A glutamate on one of the helices of this Bacillota nucleotidyltransferase is the most distinctive residue of the site: a negative charge with a phenylalanine, a leucine and a tyrosine for neighbours. The binder is a nanobody. Keep in mind that the structures and binding effects below, however believable, are computed rather than measured.

Target sequence: MDNREISERINRFVESVIPEYNPEKIVLYGSYAKGTNNENSDIDIAIIVDEVKGSFLEKEARLYKIRRNIDSNIEPILIEKNSDRSGFLNHILSYGQILFSR

Starting nanobody: QVQLVESGGGLVQAGGSLRLSCAASGFSSSRKRRYWYRQAPGKEREWVAAINRRGSWAEYADSVKGRFTISRDNAKNTVYLQMNSLKPEDTAVYYCYVRFLGKYWGQGTQVTVSA

Computed backbone of the complex, before any changes:
């Protein structure tokens, strides 16, 4: 699978997520963002929202349903912007590729 | 129903090593990204390390990079944190964490590094 095909699949995922989640940012991180990926690498994507209304569990599970018709290597995580004081969000933002910003 | 149990903490002198383990149970798939966090007295919990579902890619907080190694054994549904060249500032309760249909934390294991 070439880089153009992977980019098109990532864009399809991002476009499907935006209307459902109204994210502040969507960020590609991990090996794909660092350029160390191979055919078996996950496509790590963070969906950063202000807050999750309702069930966080159901909202995160929905991301897996969305990726199912696009690429099963997409590994989404849902992050509430203001509740991540642990440093992980800042870490992935320090090198990640911004796929969408509101 | 997800349970995470840390072990391997203890008291060690500066410059020493410890290996933490985190056994997971209670879900049908163990193939999720795993994390280590820590919380020092009087401080907020901070991220330490993360490992992808296959164990082929790991990330570290700057404060531990080069000294700590996260690894996993998916057959045992267990994640490890090898901590080398320990410093007094590494003293904390260490927690493992997973995001699988929710946010799940272990009870923590105490690591104390004496000068």
């Amino acid at each position: 699978m070439d880089n153009r095909e992977i980019s098109e699949r990532i864009n399809r995922f991002v476009e499907s997520v935006i209307p459902e989640y109204n994210p502040e940012k969507i960020v590609l991180y991990g090996s794909y963002a660092k350029g160390t990926n191979n055919e078996n690498s996950d496509i790590d994507i963070a969906i950063i929202v202000d807050e999750v209304k309702g069930s966080f569990l159901e909202k995160e599970a929905r991301l897996y349903k969305i990726r199912r018709n696009i690429d099963s290597n997409i590994e989404p995580i849902l992050i509430e912007k203001n509740s991540d004081r642990s440093g992980f969000l800042n870490h992935i933002l320090s090198y990640g590729q911004i796929l969408f910003s509101r | 129903q997800v349970q995470l149990v840390e072990s391997g903490g203890g008291l060690v002198q500066a410059g020493g090593s410890l290996r933490l383990s985190c056994a997971a149970s209670g879900f049908s798939s163990s193939r999720k990204r795993r994390y280590w966090y820590r919380q020092a007295p009087g401080k907020e919990r901070e991220w330490v390390a993360a490992i992808n579902r296959r164990g082929s890619w790991a990330e570290y907080a700057d404060s531990v990079k080069g000294r700590f190694t996260i690894s996993r054994d998916n057959a045992k549904n267990t994640v490890y944190l090898q901590m080398n060249s320990l410093k007094p500032e590494d003293t904390a309760v260490y927690y493992c964490y997973v995001r699988f249909l929710g946010k799940y934390w272990g009870q923590g294991t105490q690591v104390t590094v004496s000068a």

Numbering is sequential along each chain, with no antibody scheme. Every mutation is in the binder, and each variant is compared with the parent, meaning the best design so far.

## Variant 1: Arg99Phe + Leu101Phe

Arg99Phe + Leu101Phe leaves the nanobody a much weaker predicted binder. In the parent, CDR3's Arg99 lies against target Phe56, forms a salt bridge with Glu60 and hydrogen-bonds to the Leu78 backbone, while binder Leu101 rests on target Leu57. Phenylalanine can make neither polar contact. The variant has no reliable pose, however, and the two mutations cannot be separated.

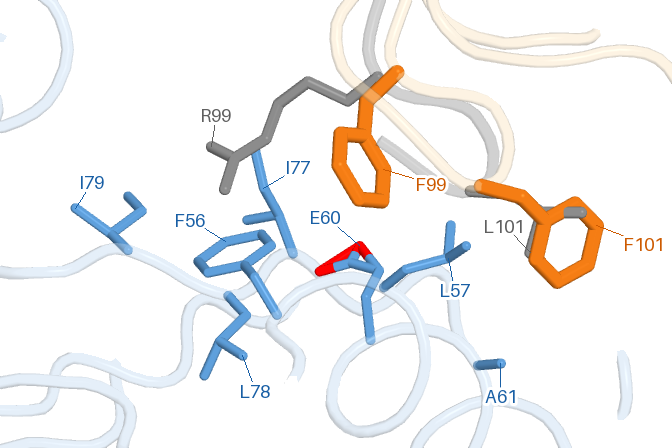
Arg99Phe + Leu101Phe near target Phe56, Leu57, Glu60 and Leu78, with old side chains in gray, new ones in orange and target residues in blue. In every panel, a dashed line is a polar contact in that particular model; the text follows the consensus of the predictions, so the two can differ.

## Variant 2: Arg53Lys + Glu59Gln

For Arg53Lys + Glu59Gln, predicted affinity is lower than the parent's. Both positions are in CDR2, where Arg53 pairs with target Asp42 and Glu59 hydrogen-bonds to target His91 and Tyr95. The swaps look conservative, but one changes the shape of a charged tip and the other removes a charge. Either could matter, and the variant's placement is too uncertain to tell.

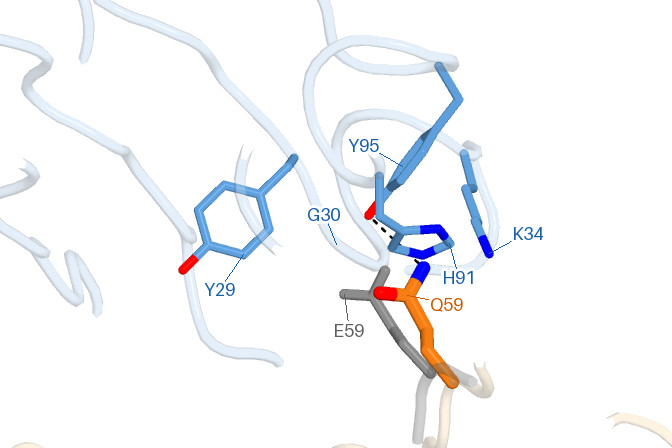
Glu59Gln with target Tyr29, Lys34, His91 and Tyr95.

## Variant 3: Arg53Pro + Trp57Tyr

Binding-wise, Arg53Pro + Trp57Tyr is predicted to be impaired. Proline cannot replace the salt bridge to target Asp42, and it constrains the CDR2 backbone. Tyrosine offers a smaller ring where Trp57 covers target Gly30, Ser31 and Lys34. These are possible costs only, as no dependable pose emerges.

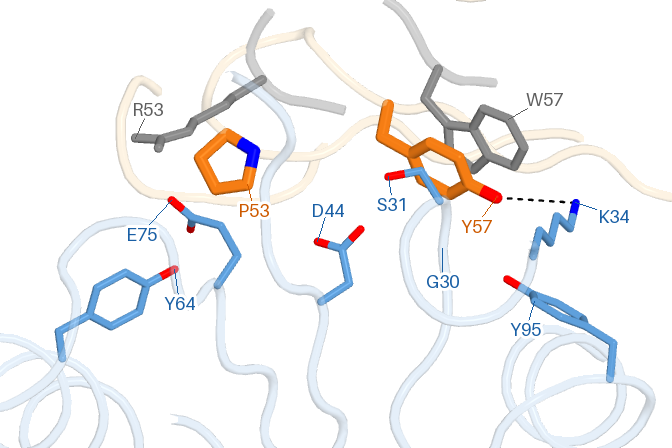
Arg53Pro + Trp57Tyr with target Gly30, Ser31, Lys34 and Glu75.

## Variant 4: Tyr35Arg + Arg99Lys

Tyr35Arg + Arg99Lys likely gives a far poorer binder than the parent. CDR1's Tyr35 sits against target Phe88, so arginine puts a charge into an aromatic contact. Lysine at binder position 99 keeps the charge but has a less versatile tip for reaching both target Glu60 and the Leu78 backbone. The modelling does not settle on a complex.

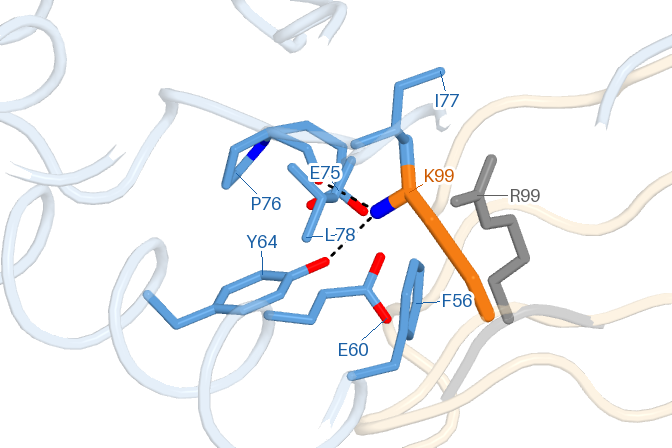
Arg99Lys with target Phe56, Glu60, Ile77 and Leu78.

## Variant 5: Tyr35Arg

Should Tyr35Arg be adopted alone, the target is expected to be held more weakly. The pose is again uncertain, but this isolates the mutation and suggests that target Phe88 prefers a ring to a flexible, charged partner. The drop is smaller than in variant 4, so Arg99Lys probably adds its own cost there.

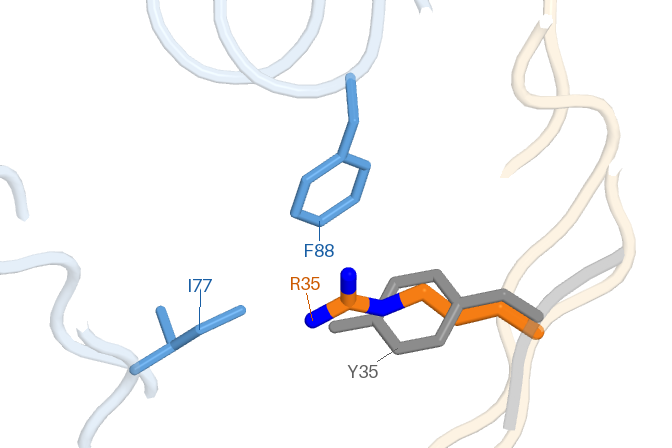
Tyr35Arg with target Ile77 and Phe88.

## Variant 6: Gly102Lys

The Gly102Lys variant's computed affinity probably sinks below the parent's. CDR3's Gly102 only grazes target Leu57, so lost contacts explain little, and the variant cannot be placed reliably. The loop may need glycine's backbone freedom or small size here.

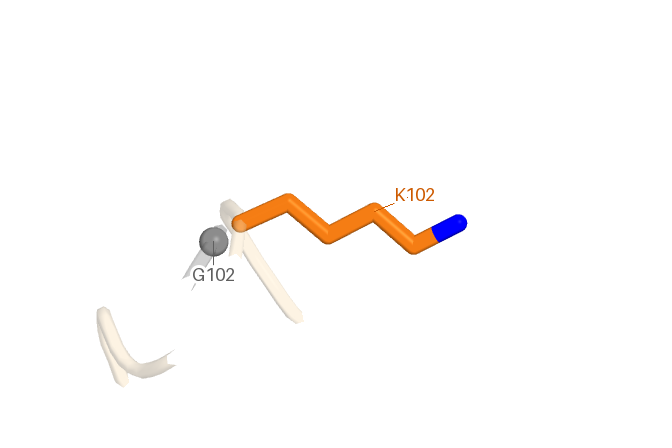
Gly102Lys laid onto the parent's pose, with no target residue close enough to be drawn.

## Variant 7: Arg99Leu

Arg99Leu leaves the nanobody a weaker predicted binder. Leucine could in principle lean on target Phe56 as arginine does, but it has nothing to offer Glu60 or the Leu78 backbone. Although the pose is unresolved, the result suggests that hydrophobic packing alone is insufficient at this position.

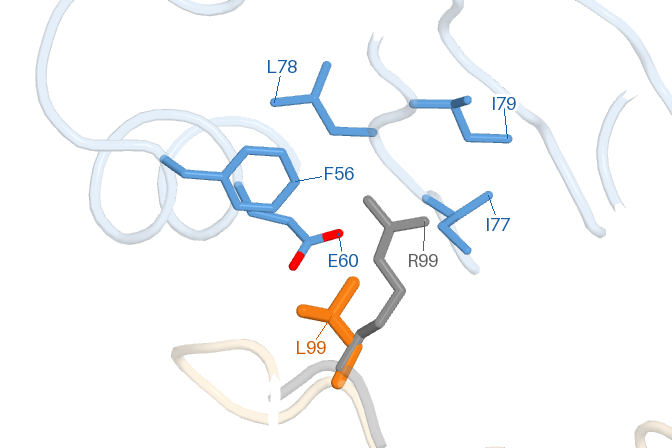
Arg99Leu with target Phe56, Glu60, Ile77 and Leu78.

## Variant 8: Arg99Gln

With Arg99Gln, predicted affinity is far higher than the parent's. Glutamine keeps the contact with target Phe56 and the hydrogen bond to the Leu78 backbone. It trades the Glu60 salt bridge for a hydrogen bond and adds packing against Glu60 and Ile77. Elsewhere, CDR1's Lys32 now meets target Tyr64 and pairs with Glu75, though it also approaches the like-charged Arg67.

My reading is that a compact, neutral amide fits this spot better than a long cation, while supplying hydrogen bonds that leucine and phenylalanine cannot. This variant becomes the parent.

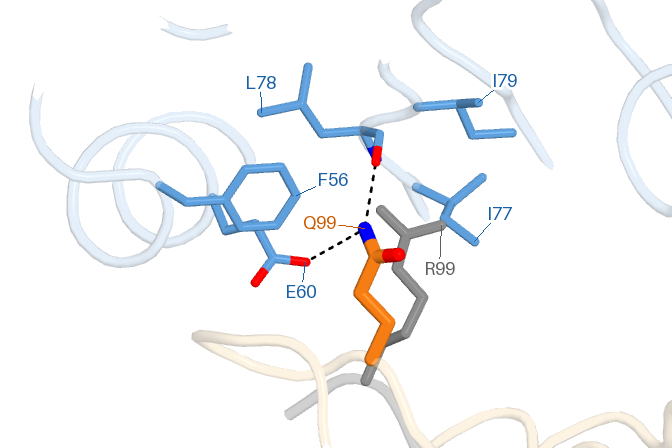
Arg99Gln with target Phe56, Glu60, Ile77 and Leu78.

## Variant 9: Lys32Arg

Binding-wise, Lys32Arg is predicted to be about unchanged. Arginine stays against target Tyr64, adds a hydrogen bond to it, and takes Glu60 as its salt-bridge partner in place of Glu75, which binder Arg53 picks up. Meanwhile target Glu60 loses its hydrogen bond from binder Gln99 and its packing with Leu101. Gains and losses seem to cancel, and the parent stays.

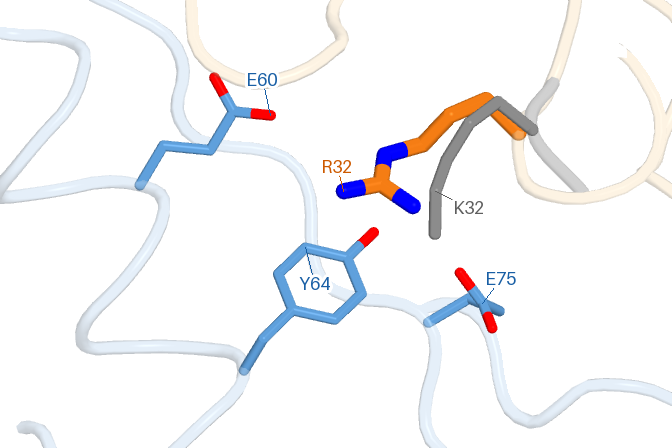
Lys32Arg with target Glu60, Tyr64 and Glu75.

## Variant 10: Leu101Pro + Gly102Ser

Leu101Pro + Gly102Ser likely makes a much poorer binder than the parent. In the parent, both CDR3 residues hydrogen-bond through their backbones to target Glu60, and Leu101 touches Leu57, Glu60 and Ala61. Proline, which has no backbone NH, keeps only the Leu57 contact, and serine makes no lasting contact. Binder Lys32 also loses target Tyr64 and Glu75, although Arg53 gains Glu75. Losing the backbone grip on Glu60 is a plausible cause, with neither mutation isolated.

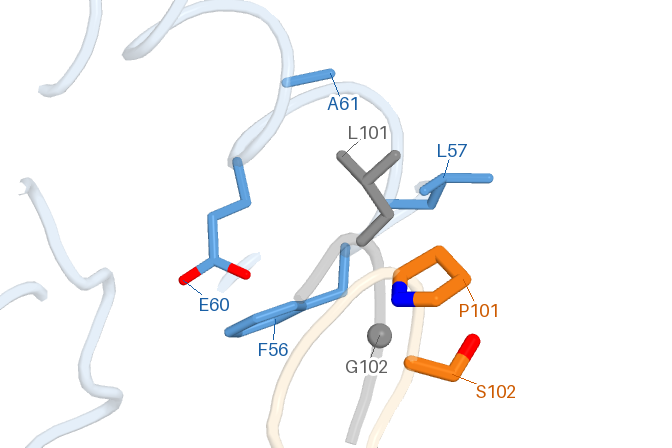
Leu101Pro + Gly102Ser with target Phe56, Leu57, Glu60 and Ala61.

## Variant 11: Lys32Phe + Arg33Tyr

Should Lys32Phe + Arg33Tyr be adopted, the predicted hold on the target is far weaker. The parent's Lys32 pairs with target Glu75. Its Arg33 pairs with Asp44, rests on Tyr29, and hydrogen-bonds to Tyr29 and the Glu75 backbone. Two aromatics strip both positive charges from a stretch of CDR1 facing acidic residues, which may be why no convincing pose is found.

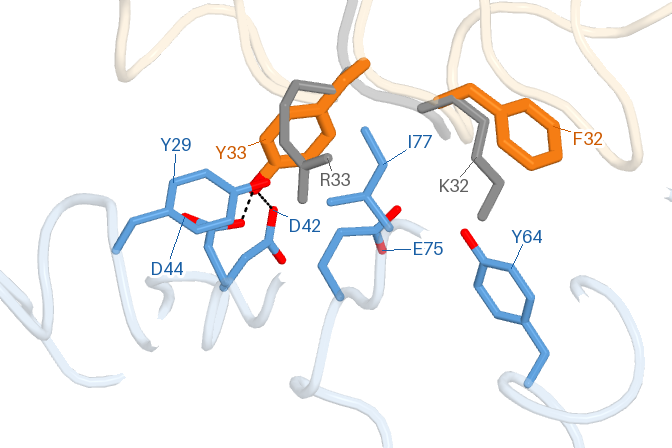
Lys32Phe + Arg33Tyr with target Tyr29, Asp44, Tyr64 and Glu75.

## Variant 12: Arg33Lys

The Arg33Lys variant's computed affinity probably rises above the parent's. Lysine keeps the salt bridge to target Asp44 and the packing on Tyr29, but drops both of arginine's hydrogen bonds. Binder Lys32 also loses target Glu75, and Trp47 loses Gly87. These contacts don't explain the gain, though a slimmer cation may simply fit more easily. The mutation is carried forward.

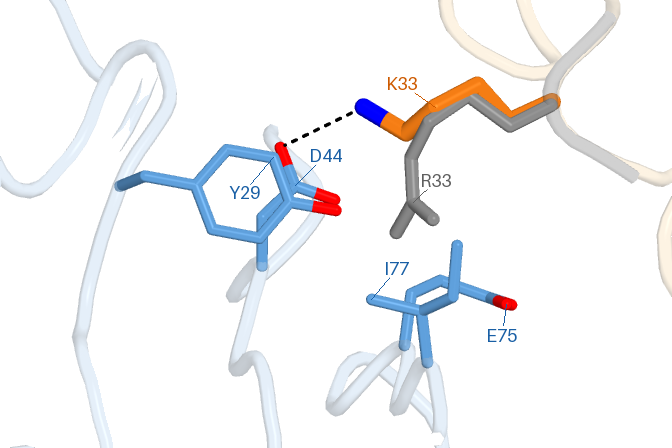
Arg33Lys with target Tyr29, Asp44, Glu75 and Ile77.

## Variant 13: Arg53Asn

Arg53Asn leaves the nanobody a weaker predicted binder. The salt bridge and packing with target Asp42 shrink to a hydrogen bond. Binder position 53 no longer puts a positive charge near target Arg67, and binder Lys32 regains Glu75, but apparently neither compensates. The acidic Asp42 seems to favor a long, charged partner.

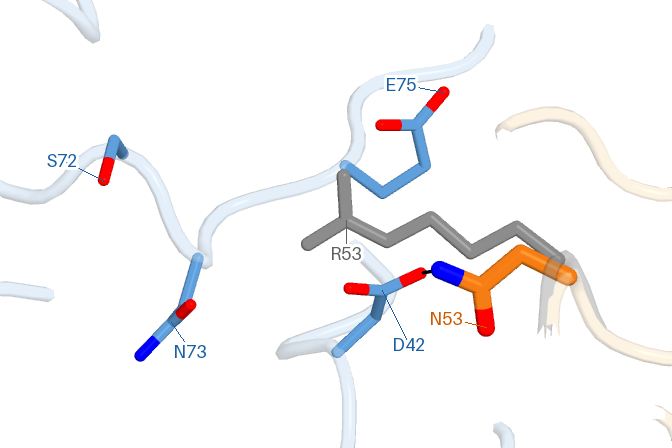
Arg53Asn with target Asp42, Ser72, Asn73 and Glu75.

## Variant 14: Lys103Tyr

For Lys103Tyr, predicted affinity is far lower than the parent's. CDR3's Lys103 does two jobs, lying against target Phe56 and forming a salt bridge with Glu80. Tyrosine might manage the first but cannot do the second. That remains an inference, since the variant has no trustworthy pose.

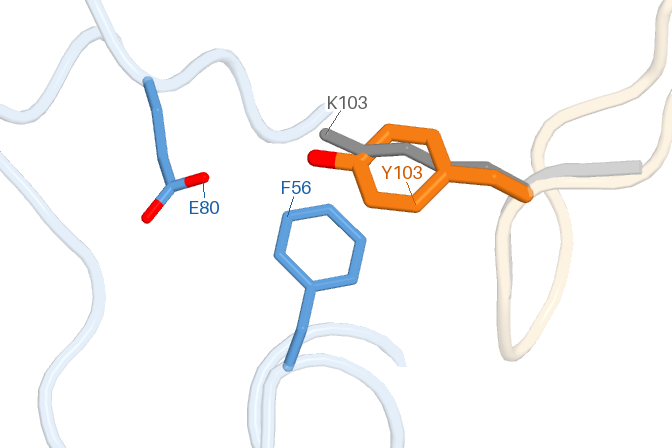
Lys103Tyr with target Phe56 and Glu80.

## Variant 15: Arg53Leu + Leu101Met

Binding-wise, Arg53Leu + Leu101Met is predicted to be badly impaired. Leucine still touches target Asp42 but leaves it without this salt bridge. Methionine keeps the backbone hydrogen bond to target Glu60 and the contact with Ala61, while shifting its other packing from Glu60 to Leu57. The lost charge fits variant 13, but methionine may share the cost.

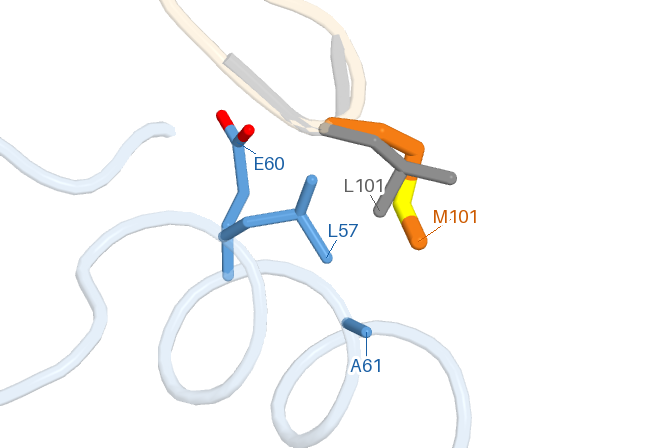
Leu101Met with target Leu57, Glu60 and Ala61.

## Variant 16: Lys103Val

Lys103Val likely gives a far poorer binder than the parent. Valine still contacts target Phe56, but the Glu80 salt bridge is gone. Elsewhere in CDR3, Gln99 loses its hydrogen bond to target Glu60 and Phe100 comes off target Tyr64. Together with the tyrosine result, this suggests that covering Phe56 is not enough, and that lysine's charge and reach help seat the loop.

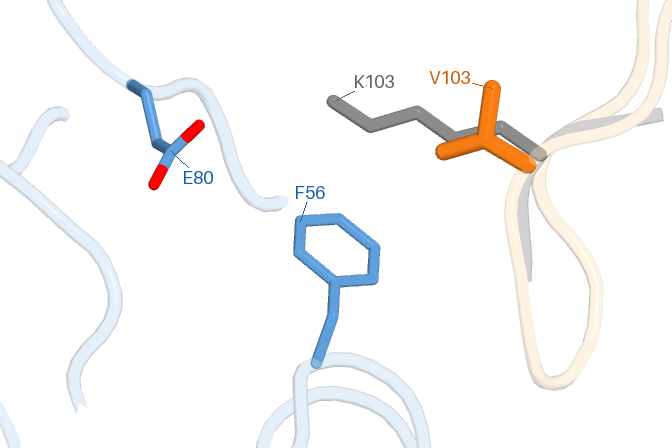
Lys103Val with target Phe56 and Glu80.

## Variant 17: Lys32Arg + Arg34Lys

Should Lys32Arg + Arg34Lys be adopted, the target is expected to be held more tightly. The parent's Lys32 has only an unfavorable approach to target Arg67, whereas arginine hydrogen-bonds to Tyr64 and pairs with Glu75. Binder position 34 makes no steady target contact with either side chain. Binder Lys33 gains a hydrogen bond to target Tyr29, while Arg53 loses its packing against Asp42.

It is tempting to credit Lys32Arg, but it made no clear difference in variant 9, when the binder still had Arg33. The benefit could depend on Lys33, on Arg34Lys or on both. The pair is kept.

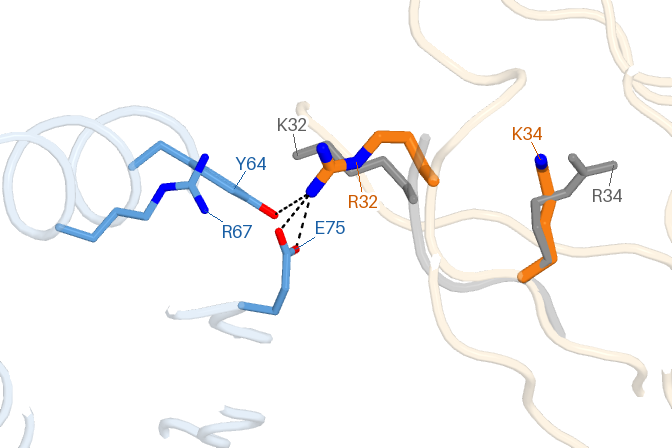
Lys32Arg + Arg34Lys with target Tyr64, Arg67 and Glu75.

## What the predictions favor

The best design overall is variant 17, carrying Lys32Arg + Arg33Lys + Arg34Lys + Arg99Gln. It is predicted to bind far better than the start, and its interface is modelled with confidence.

Final nanobody: QVQLVESGGGLVQAGGSLRLSCAASGFSSSRRKKYWYRQAPGKEREWVAAINRRGSWAEYADSVKGRFTISRDNAKNTVYLQMNSLKPEDTAVYYCYVQFLGKYWGQGTQVTVSA

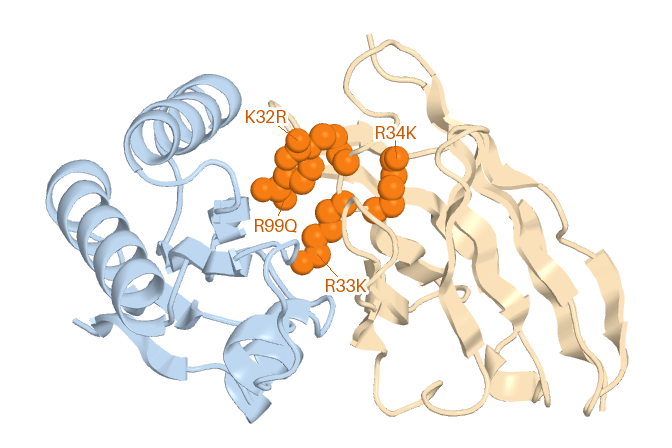
The final complex, with the target in pale blue, the binder in pale orange and side chains that differ from the start as orange spheres.

Around target Glu60, the predictions favor hydrogen bonding from a closely fitted CDR3. Binder position 99 does best as glutamine, which also reaches target Phe56, Ile77 and the Leu78 backbone. The backbones of binder Leu101 and Gly102 complete the grip on Glu60, and Phe100 rests on target Tyr64.

The target's other acidic residues call for positive partners: binder Arg32 for Glu75, Lys33 for Asp44, Arg53 for Asp42 and Glu75, and Lys103 for Glu80. Lysine and arginine are not automatically interchangeable at these positions.

The remaining surface favors keeping the binder's aromatics, with Tyr35 on target Phe88 and Trp57 over Gly30 and Ser31, plus Glu59 bonding to His91 and Tyr95. The last two binder residues were changed only alongside others, so that evidence is weaker. Framework Tyr37 and Trp47 meet target Ser86 but were never varied.

The predictions argue against a purely hydrophobic side chain at binder position 99, a charge at 35, replacing Gly102, or putting proline into the stretch that binds target Glu60. They also disfavor trading the charge at binder position 53 or 103 for a neutral side chain, even one that still touches the target.